Changing a minibinder one round at a time

The target is the acetolactate synthase 3 regulatory subunit domain protein from Chromatiales.

Target sequence: MNHTLRMTIQKVEGAIIRLLGLIERRGFSVTGMNAHADEAAQRVEITVHVNSSGRSIETLAKQIEKLYDVHSVACLTAAEPRPVLKESVAC

Starting minibinder: GKIENELNILAGGVRANVYLKVDKGKQFFSFGMGPEDEAEENVEEVTIEELKKKLEEIEKKLPSPEYQFLVELLKAFYRIFKRKVRRYAKAHQ

Predicted structure:
């Protein structure tokens, strides 16, 4: 089942690795990530797409909220069944 | 067995995209990077080794703080992908 987490995290060395490590250790597979870093702010806006079978995304979100590096996390309804738009050269 | 991962980064006016797909033993990897304002149509098929070399070159050539964050994200994503491939191979011993 696919889920999307939107987060704001501290822009510090290792924060991304710790975040992604937690997600994977809890049995969620990271399938995609979008990140936006405002140079003036000490924060990163990050969206992570995950896939898992039978695991609670709400439980994962609560665990992520407990990280010192994380300012906020929201679970978005991941309802997009189709890839969109950007066609690349196919192999 | 299918692995599909995509990373999009926007930092310091630069957009980077990594797309990784492994399906039925066939691998397709692509990497694109360029200015934020350009429609990114750079689909360059690369091997995993070529991707690693490109990341090392970016890190060496772009020492500014905004590019350091970009490089950190790319490296973290690359490590996640390599771990998935390792797990997949181990599960199919």
């Amino acid at each position: 089942m696919n889920h999307t987490l939107r987060m704001t995290i501290q822009k510090v060395e290792g924060a991304i690795i710790r975040l992604l490590g937690l997600i994977e250790r809890r049995g969620f597979s990271v399938t995609g990530m979008n990140a936006h870093a405002d140079e003036a702010a000490q924060r990163v806006e990050i969206t992570v797409h995950v896939n898992s079978s039978g695991r609670s995304i709400e439980t994962l979100a609560k665990q992520i909220e407990k990280l010192y590096d994380v300012h906020s996390v929201a679970c978005l309804t991941a309802a997009e069944p189709r890839p969109v738009l950007k066609e690349s050269v196919a192999c | 067995g299918k692995i599909e991962n995509e990373l999009n980064i926007l930092a310091g006016g630069v957009r980077a995209n990594v797309y990784l797909k492994v399906d039925k033993g066939k691998q397709f990897f692509s990497f694109g990077m360029g200015p934020e304002d350009e429609a990114e149509e750079n689909v360059e098929e690369v091997t995993i080794e070529e991707l690693k070399k490109k990341l090392e070159e970016i890190e060496k050539k772009l020492p500014s703080p905004e590019y350091q964050f970009l490089v950190e994200l790319l490296k973290a994503f690359y490590r996640i992908f390599k771990r998935k491939v390792r797990r997949y191979a181990k599960a199919h011993q």

All structures and outcomes here are computed predictions, and none has been tested by experiment.

1. Q: What does Phe69→Ile, in the binder's second helix, do?

A: The prediction is essentially unchanged, so the starting design remains the parent sequence. Phe69 rests against the target's Lys11, Ala37 and Val44, while the smaller Ile reaches only Lys11. In this pose, the extra reach seems to count for little.

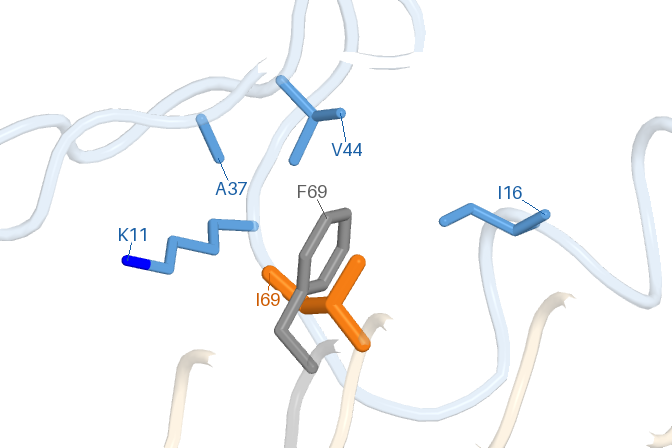
Phe69→Ile near target Lys11, Ile16, Ala37 and Val44, with the old side chain gray, the new one orange and target residues blue. In every panel, a dashed line is a polar contact in that particular model; a bond that most other predictions lack is treated as absent in the text.

2. Q: How about Asn42→Gly, in a binder loop?

A: This is a large predicted gain and becomes the parent sequence. Neither residue holds a contact with the target, yet the pose shifts. The binder's first strand gives up contacts with target Val30 and Met33, and the start of its third strand moves in: Gly25 and Gln27 form backbone hydrogen bonds with target Glu39 and Ala37, and Lys26 lies against target Asp38. Glycine's flexibility may act indirectly, but the contacts don't reveal how.

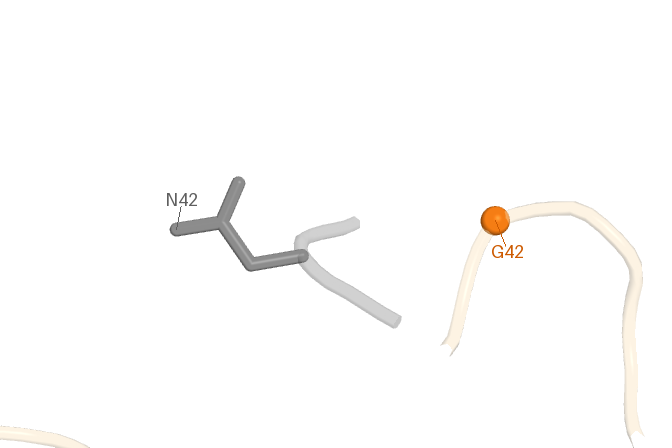
Asn42→Gly, with the old binder laid onto the new pose and no target residue near enough to draw.

3. Q: What happens with Met33→Ile in the binder's third strand and Ile80→Leu in its second helix?

A: The pair comes out far behind in the prediction. Binder Met33 pairs its backbone with target Thr31, and Ile loses that bond. Position 80 keeps touching target Val30 but trades Leu20 for Glu24, a poorer partner for a hydrophobic side chain. The binder slips back to using its first strand, and this round cannot say which change is responsible.

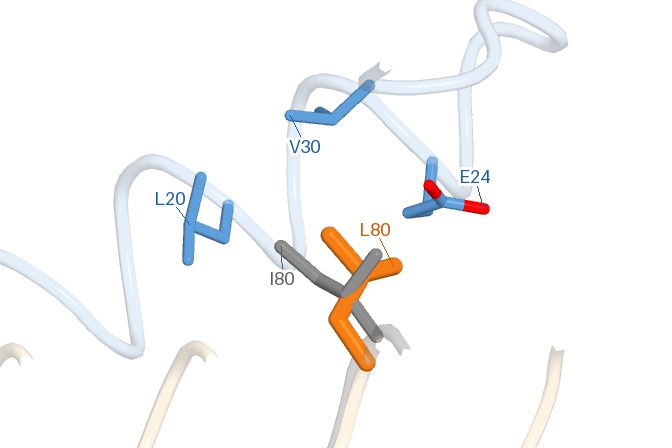
Ile80→Leu with target Leu20, Glu24 and Val30.

4. Q: And Leu73→Lys with Phe77→Tyr, both in the binder's second helix?

A: The result is a predicted loss. Leu73 sits against target Ile16 and Ala35, whereas Lys keeps only Ile16. Phe77 grazes target Met33, and Tyr has no lasting contact. Both changes bring polar groups toward a hydrophobic surface, a plausible cost, though their shares can't be separated.

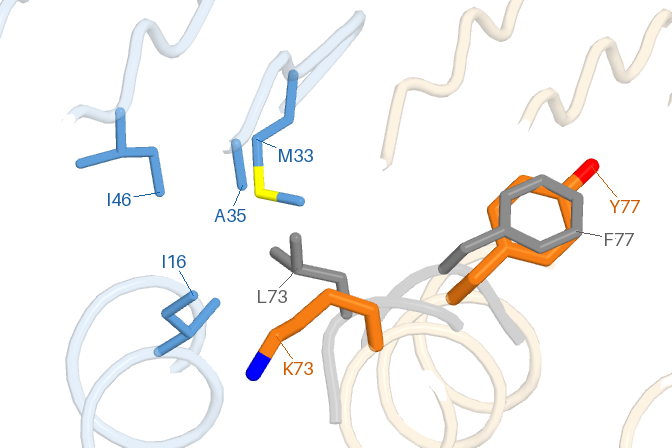
Leu73→Lys and Phe77→Tyr with target Ile16, Met33, Ala35 and Ile46.

5. Q: What comes of Phe29→Val in the binder's third strand?

A: It falls far behind in the prediction. Phe29 leans on target Met33 and shares backbone hydrogen bonding with target Ala35. Val does neither, and the first strand takes over again. Valine normally suits strands, so the likelier trouble is the missing bulk of the ring.

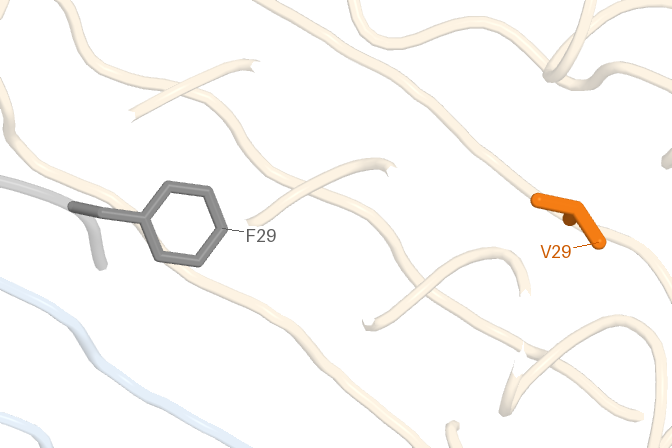
Phe29→Val, with the old binder placed on the new pose and no target residue in drawing range.

6. Q: Farther along that strand, how does Phe31→Gln fare?

A: A large predicted loss follows. Phe31 covers target Val30, Gly32 and Met33 and pairs its backbone with the last of these. Gln keeps no steady contact, and the bonds at binder Gly25 and Gln27 vanish as the pose moves. A polar amide is probably a poor fit for this nonpolar patch.

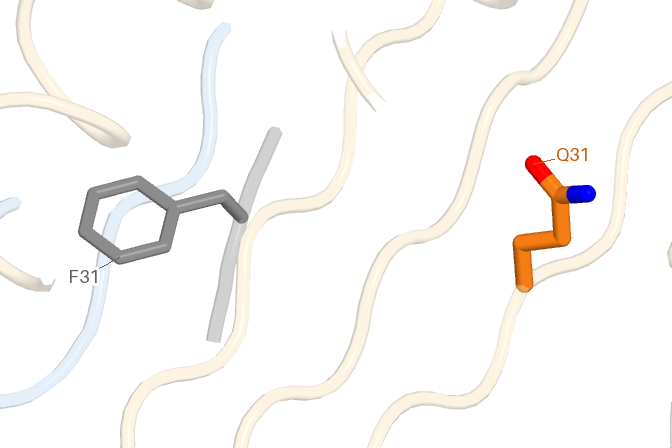
Phe31→Gln, with the old binder overlaid on the new pose and no target residue close enough to show.

7. Q: What about Glu4→Met in the binder's first strand, together with Phe29→Tyr in its third?

A: The prediction puts this far behind, and the binder finds no reliable placement. Glu4 has no regular target contact in the parent sequence, while Phe29 engages target Met33 and Ala35. Tyrosine's added hydroxyl might be hard to accommodate there, but either change could be at fault.

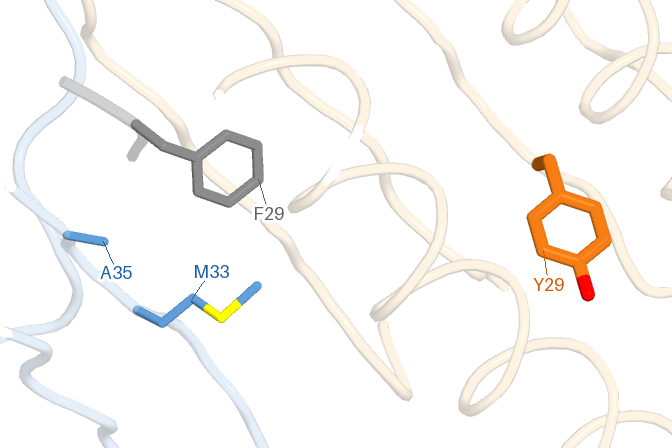
Phe29→Tyr, with the variant laid onto the earlier pose beside target Met33 and Ala35.

8. Q: What is the effect of Phe31→Lys in the binder's third strand?

A: It brings a large predicted loss. Lys retains none of the ring's contacts with target Val30, Gly32 and Met33. The pose shifts, and binder Leu73 comes off target Ala35. As with Gln, a polar tip seems unwelcome here, even on a long, flexible chain.

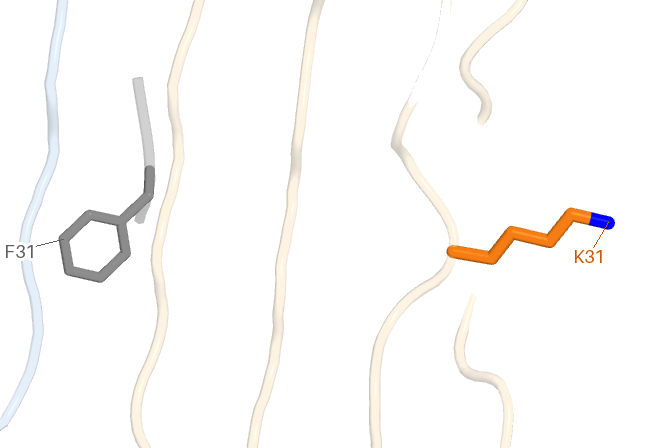
Phe31→Lys, with the old binder laid onto the new pose and no target residue nearby to draw.

9. Q: How do Lys26→Tyr in the binder's third strand and Arg79→Tyr in its second helix work out?

A: They finish about level in the prediction and are not kept. Position 26 loses its contact with target Asp38, while Tyr79 settles against target Ile17, which Arg only brushes. A loss and a gain may cancel, although the pose also differs, which blurs the comparison.

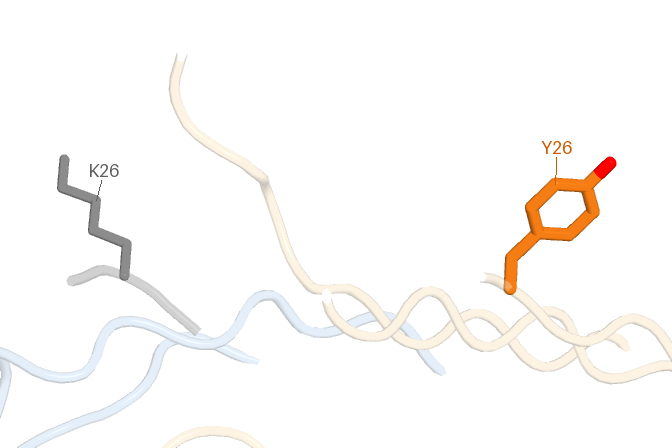
Lys26→Tyr, with the old binder set on the new pose and no target residue within drawing distance.

10. Q: Back in the binder's second helix, what does Phe69→Leu do?

A: It comes out far behind in the prediction. In the parent sequence, Phe69 now spans target Ile16, Ala35, Ala37 and Val44. Leu reaches just Ala37 and Val44, and the binder reverts to first-strand pairing. The ring appears to matter more in this pose than in the starting one, where Ile was tolerated.

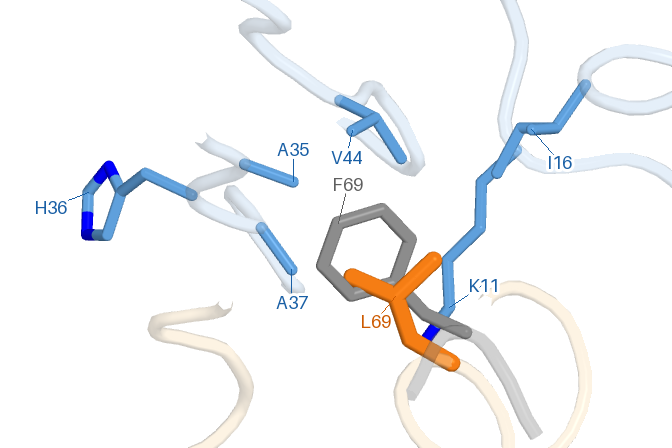
Phe69→Leu with target Lys11, Ile16, Ala35, His36, Ala37 and Val44.

11. Q: What happens with Phe31→Met in the binder's third strand?

A: The prediction puts it far ahead, making it the new parent sequence. Met keeps both the backbone pairing and the side-chain contact with target Met33, though it lets go of Val30 and Gly32. Elsewhere, binder Glu72 comes to rest on target Glu13. These contacts hardly explain so large a gain. Perhaps Met, flexible like Gln and Lys but hydrophobic, fits more easily than a rigid ring.

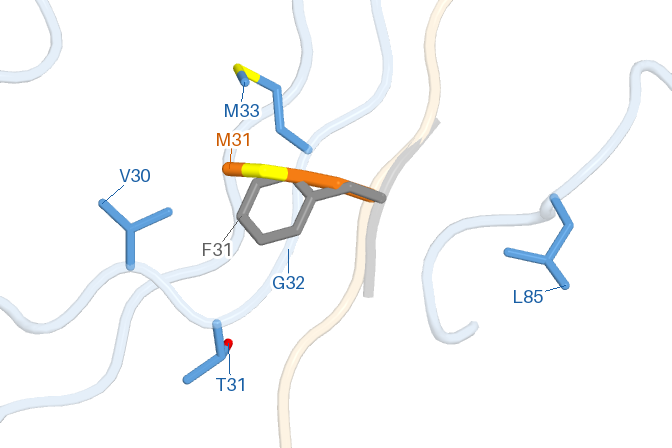
Phe31→Met with target Val30, Thr31, Gly32, Met33 and Leu85.

12. Q: How about Tyr19→Phe in the binder's second strand?

A: There is no real predicted difference, and the parent sequence stays. Tyr19 touches Leu85 and Lys86 near the target's C-terminus, and Phe keeps only Lys86. The hydroxyl seems dispensable.

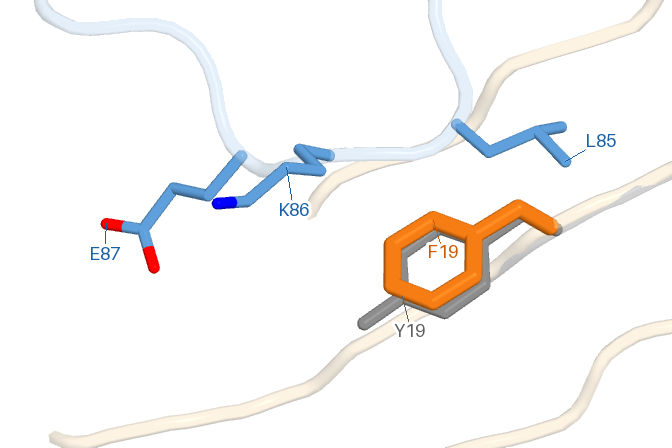
Tyr19→Phe with target Leu85, Lys86 and Glu87.

13. Q: What comes of Gly25→Leu, in the loop leading into the binder's third strand?

A: The predicted loss is large, and no dependable pose emerges. Gly25 hydrogen-bonds to target Glu39 backbone to backbone. Glycine can adopt angles that strain other residues, so Leu may distort the turn or simply crowd it.

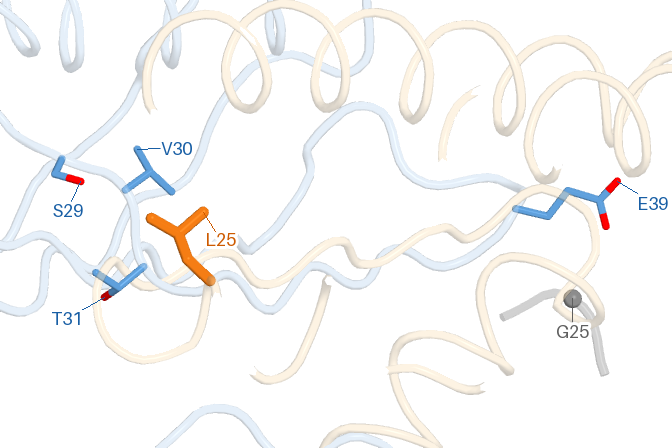
Gly25→Leu, with the variant laid onto the earlier pose and target Ser29, Val30, Thr31 and Glu39 drawn.

14. Q: And Phe29→Ile with Met31→Trp, both in the binder's third strand?

A: Together they land far behind in the prediction. Both positions lose their grip on target Met33 and their backbone pairing, and binder Phe28 leaves target His36. Ile may be too small, as Val seemed to be, or Trp too bulky. Hydrophobicity alone does not appear to be enough.

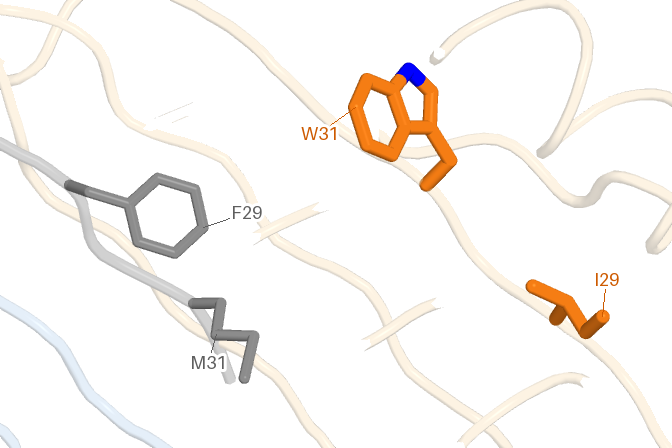
Phe29→Ile and Met31→Trp, with the old binder laid onto the new pose and no target residue near enough to show.

15. Q: What does Tyr19→Asn do in the binder's second strand?

A: The prediction stays about even, and the change is not carried forward. Asn drops the contacts with target Leu85 and Lys86, and binder Ser30 loses its hydrogen bond to target Asn34. Taken with round 12, this suggests that position 19 contributes little.

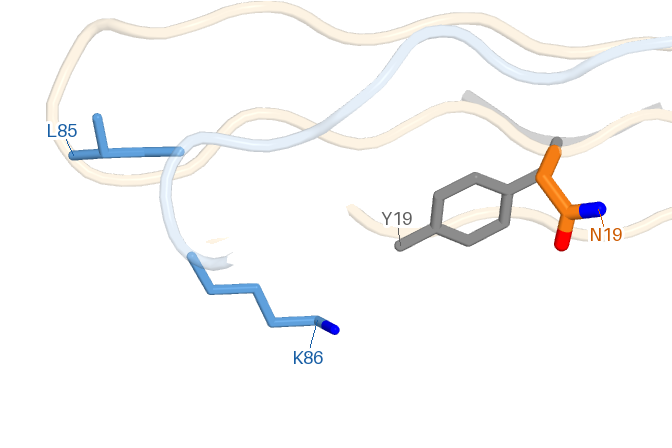
Tyr19→Asn with target Leu85 and Lys86.

16. Q: How does the binder fare with Gln27→Trp in its third strand and Lys84→Thr in its second helix?

A: It suffers a large predicted loss and cannot be placed with confidence. Gln27 pairs its backbone with target Ala37, while Lys84 hydrogen-bonds to target Ser29 and the backbone of Val30. Thr is probably too short to replace Lys, and Trp could disturb the strand, but neither is tested alone.

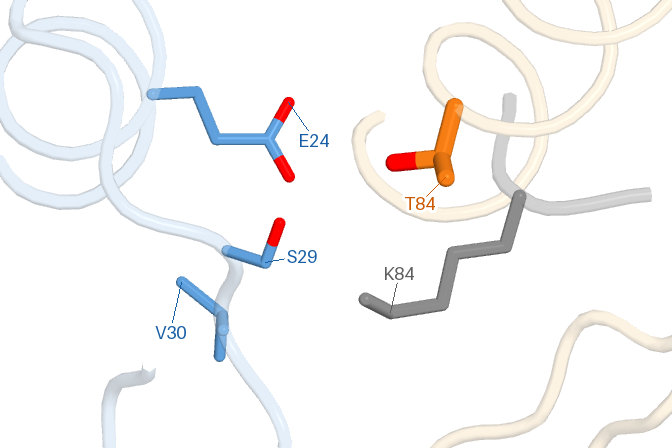
Lys84→Thr with target Glu24, Ser29 and Val30.

17. Q: What about Gly32→Arg in the binder's third strand with Leu73→Met in its second helix?

A: The pair comes out ahead in the prediction and becomes the parent sequence. Arg, like Gly, only skims target Thr31 and Gly32. Met73 keeps leucine's contacts with target Ile16 and Met33 and adds Ala35, and binder Arg79 now lies against target Ile17. The longer Met may fill the hydrophobic surface better, or replacing Gly may steady the strand, so the credit stays with the pair.

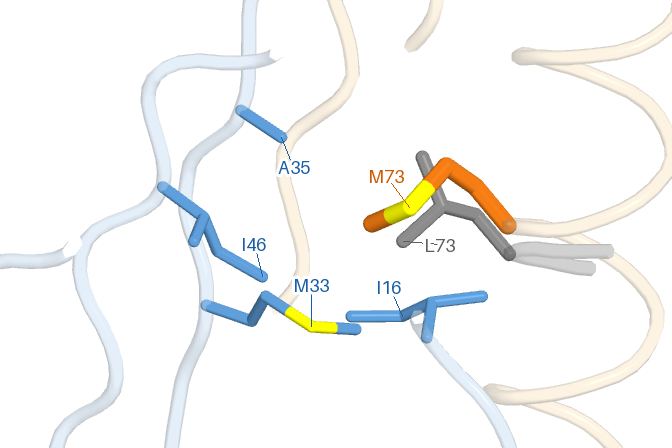
Leu73→Met with target Ile16, Met33, Ala35 and Ile46.

18. Q: What does Met33→Ile do by itself in the binder's third strand?

A: The prediction leaves it far behind. The backbone bond to target Thr31 disappears, along with those from binder Gly25, Gln27 and Phe29, and the first strand pairs with the target instead. This change could therefore account for round 3. Ile branches close to the backbone and may alter how the strand sits, though the contacts don't show why.

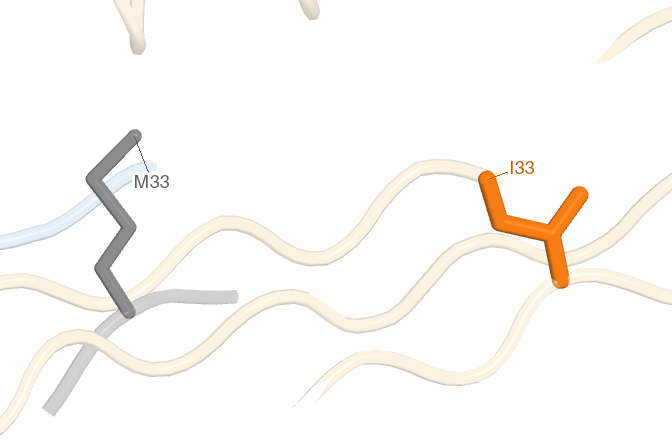
Met33→Ile, with the old binder overlaid on the new pose and no target residue close enough to draw.

19. Q: What happens with Glu66→Lys in a binder loop and Phe69→Ile in the helix that follows?

A: This is a large predicted loss. Lys66 replaces a like-charge encounter with target Glu39 and rests against it, which ought to help. Ile69, however, keeps Val44 and picks up Lys11 while abandoning target Ala35, His36 and Ala37. Given round 10, losing the ring is the likelier cause, but the pairing leaves that unproven.

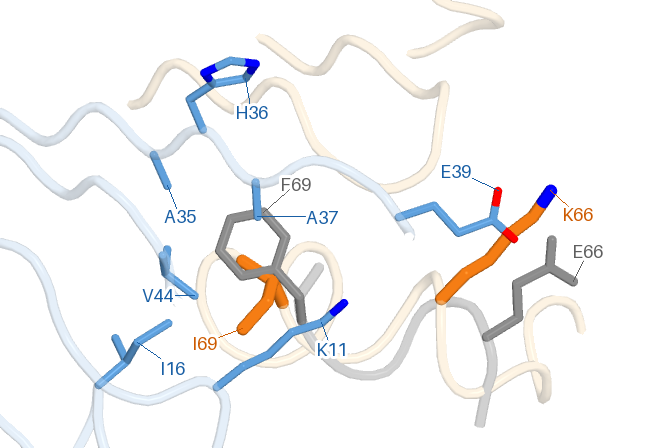
Glu66→Lys and Phe69→Ile with target Lys11, Ile16, Ala35, His36, Ala37, Glu39 and Val44.

The best design is the one from round 17, carrying Asn42→Gly, Phe31→Met, Gly32→Arg and Leu73→Met. It comes out far ahead of the start in the prediction, with a confidently modelled interface.

Final sequence: GKIENELNILAGGVRANVYLKVDKGKQFFSMRMGPEDEAEEGVEEVTIEELKKKLEEIEKKLPSPEYQFLVEMLKAFYRIFKRKVRRYAKAHQ

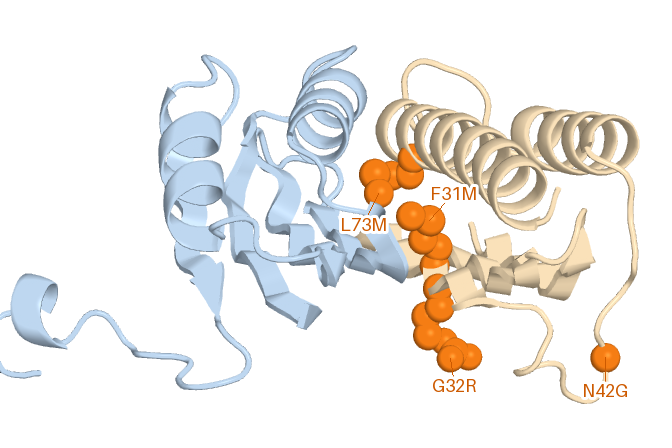
The whole final complex, with the target pale blue, the binder pale orange and side chains that differ from the start as orange spheres.

So what does this target want? The predictions favor a binder strand running alongside the target's own, with binder Gly25, Gln27, Phe29, Met31 and Met33 pairing backbones with target Glu39, Ala37, Ala35, Met33 and Thr31, respectively. Side chains appear to decide whether that arrangement holds. The preferred ones are glycine at 25, phenylalanine at 29, flexible, hydrophobic methionine at 31 and methionine at 33, with glycine at 42 helping from outside the interface.

The predictions also favor a binder helix covering the neighboring hydrophobic surface: aromatic Phe69 over target Ala35, His36, Ala37 and Val44, Met73 against Ile16, Met33 and Ala35, and Ile80 against Leu20 and Val30. At the rim, binder Arg83 forms a salt bridge with target Glu24, and Lys84 hydrogen-bonds to target Ser29 and Val30, though neither is tested in isolation. Binder position 19 tolerates quite different side chains.

On the binder, the predictions argue against Leu at 25, Val at 29, polar or charged residues at 31, Ile at 33 and, in this pose, a smaller side chain at 69. Lysine at 73 is also suspect, although it appears only alongside another change.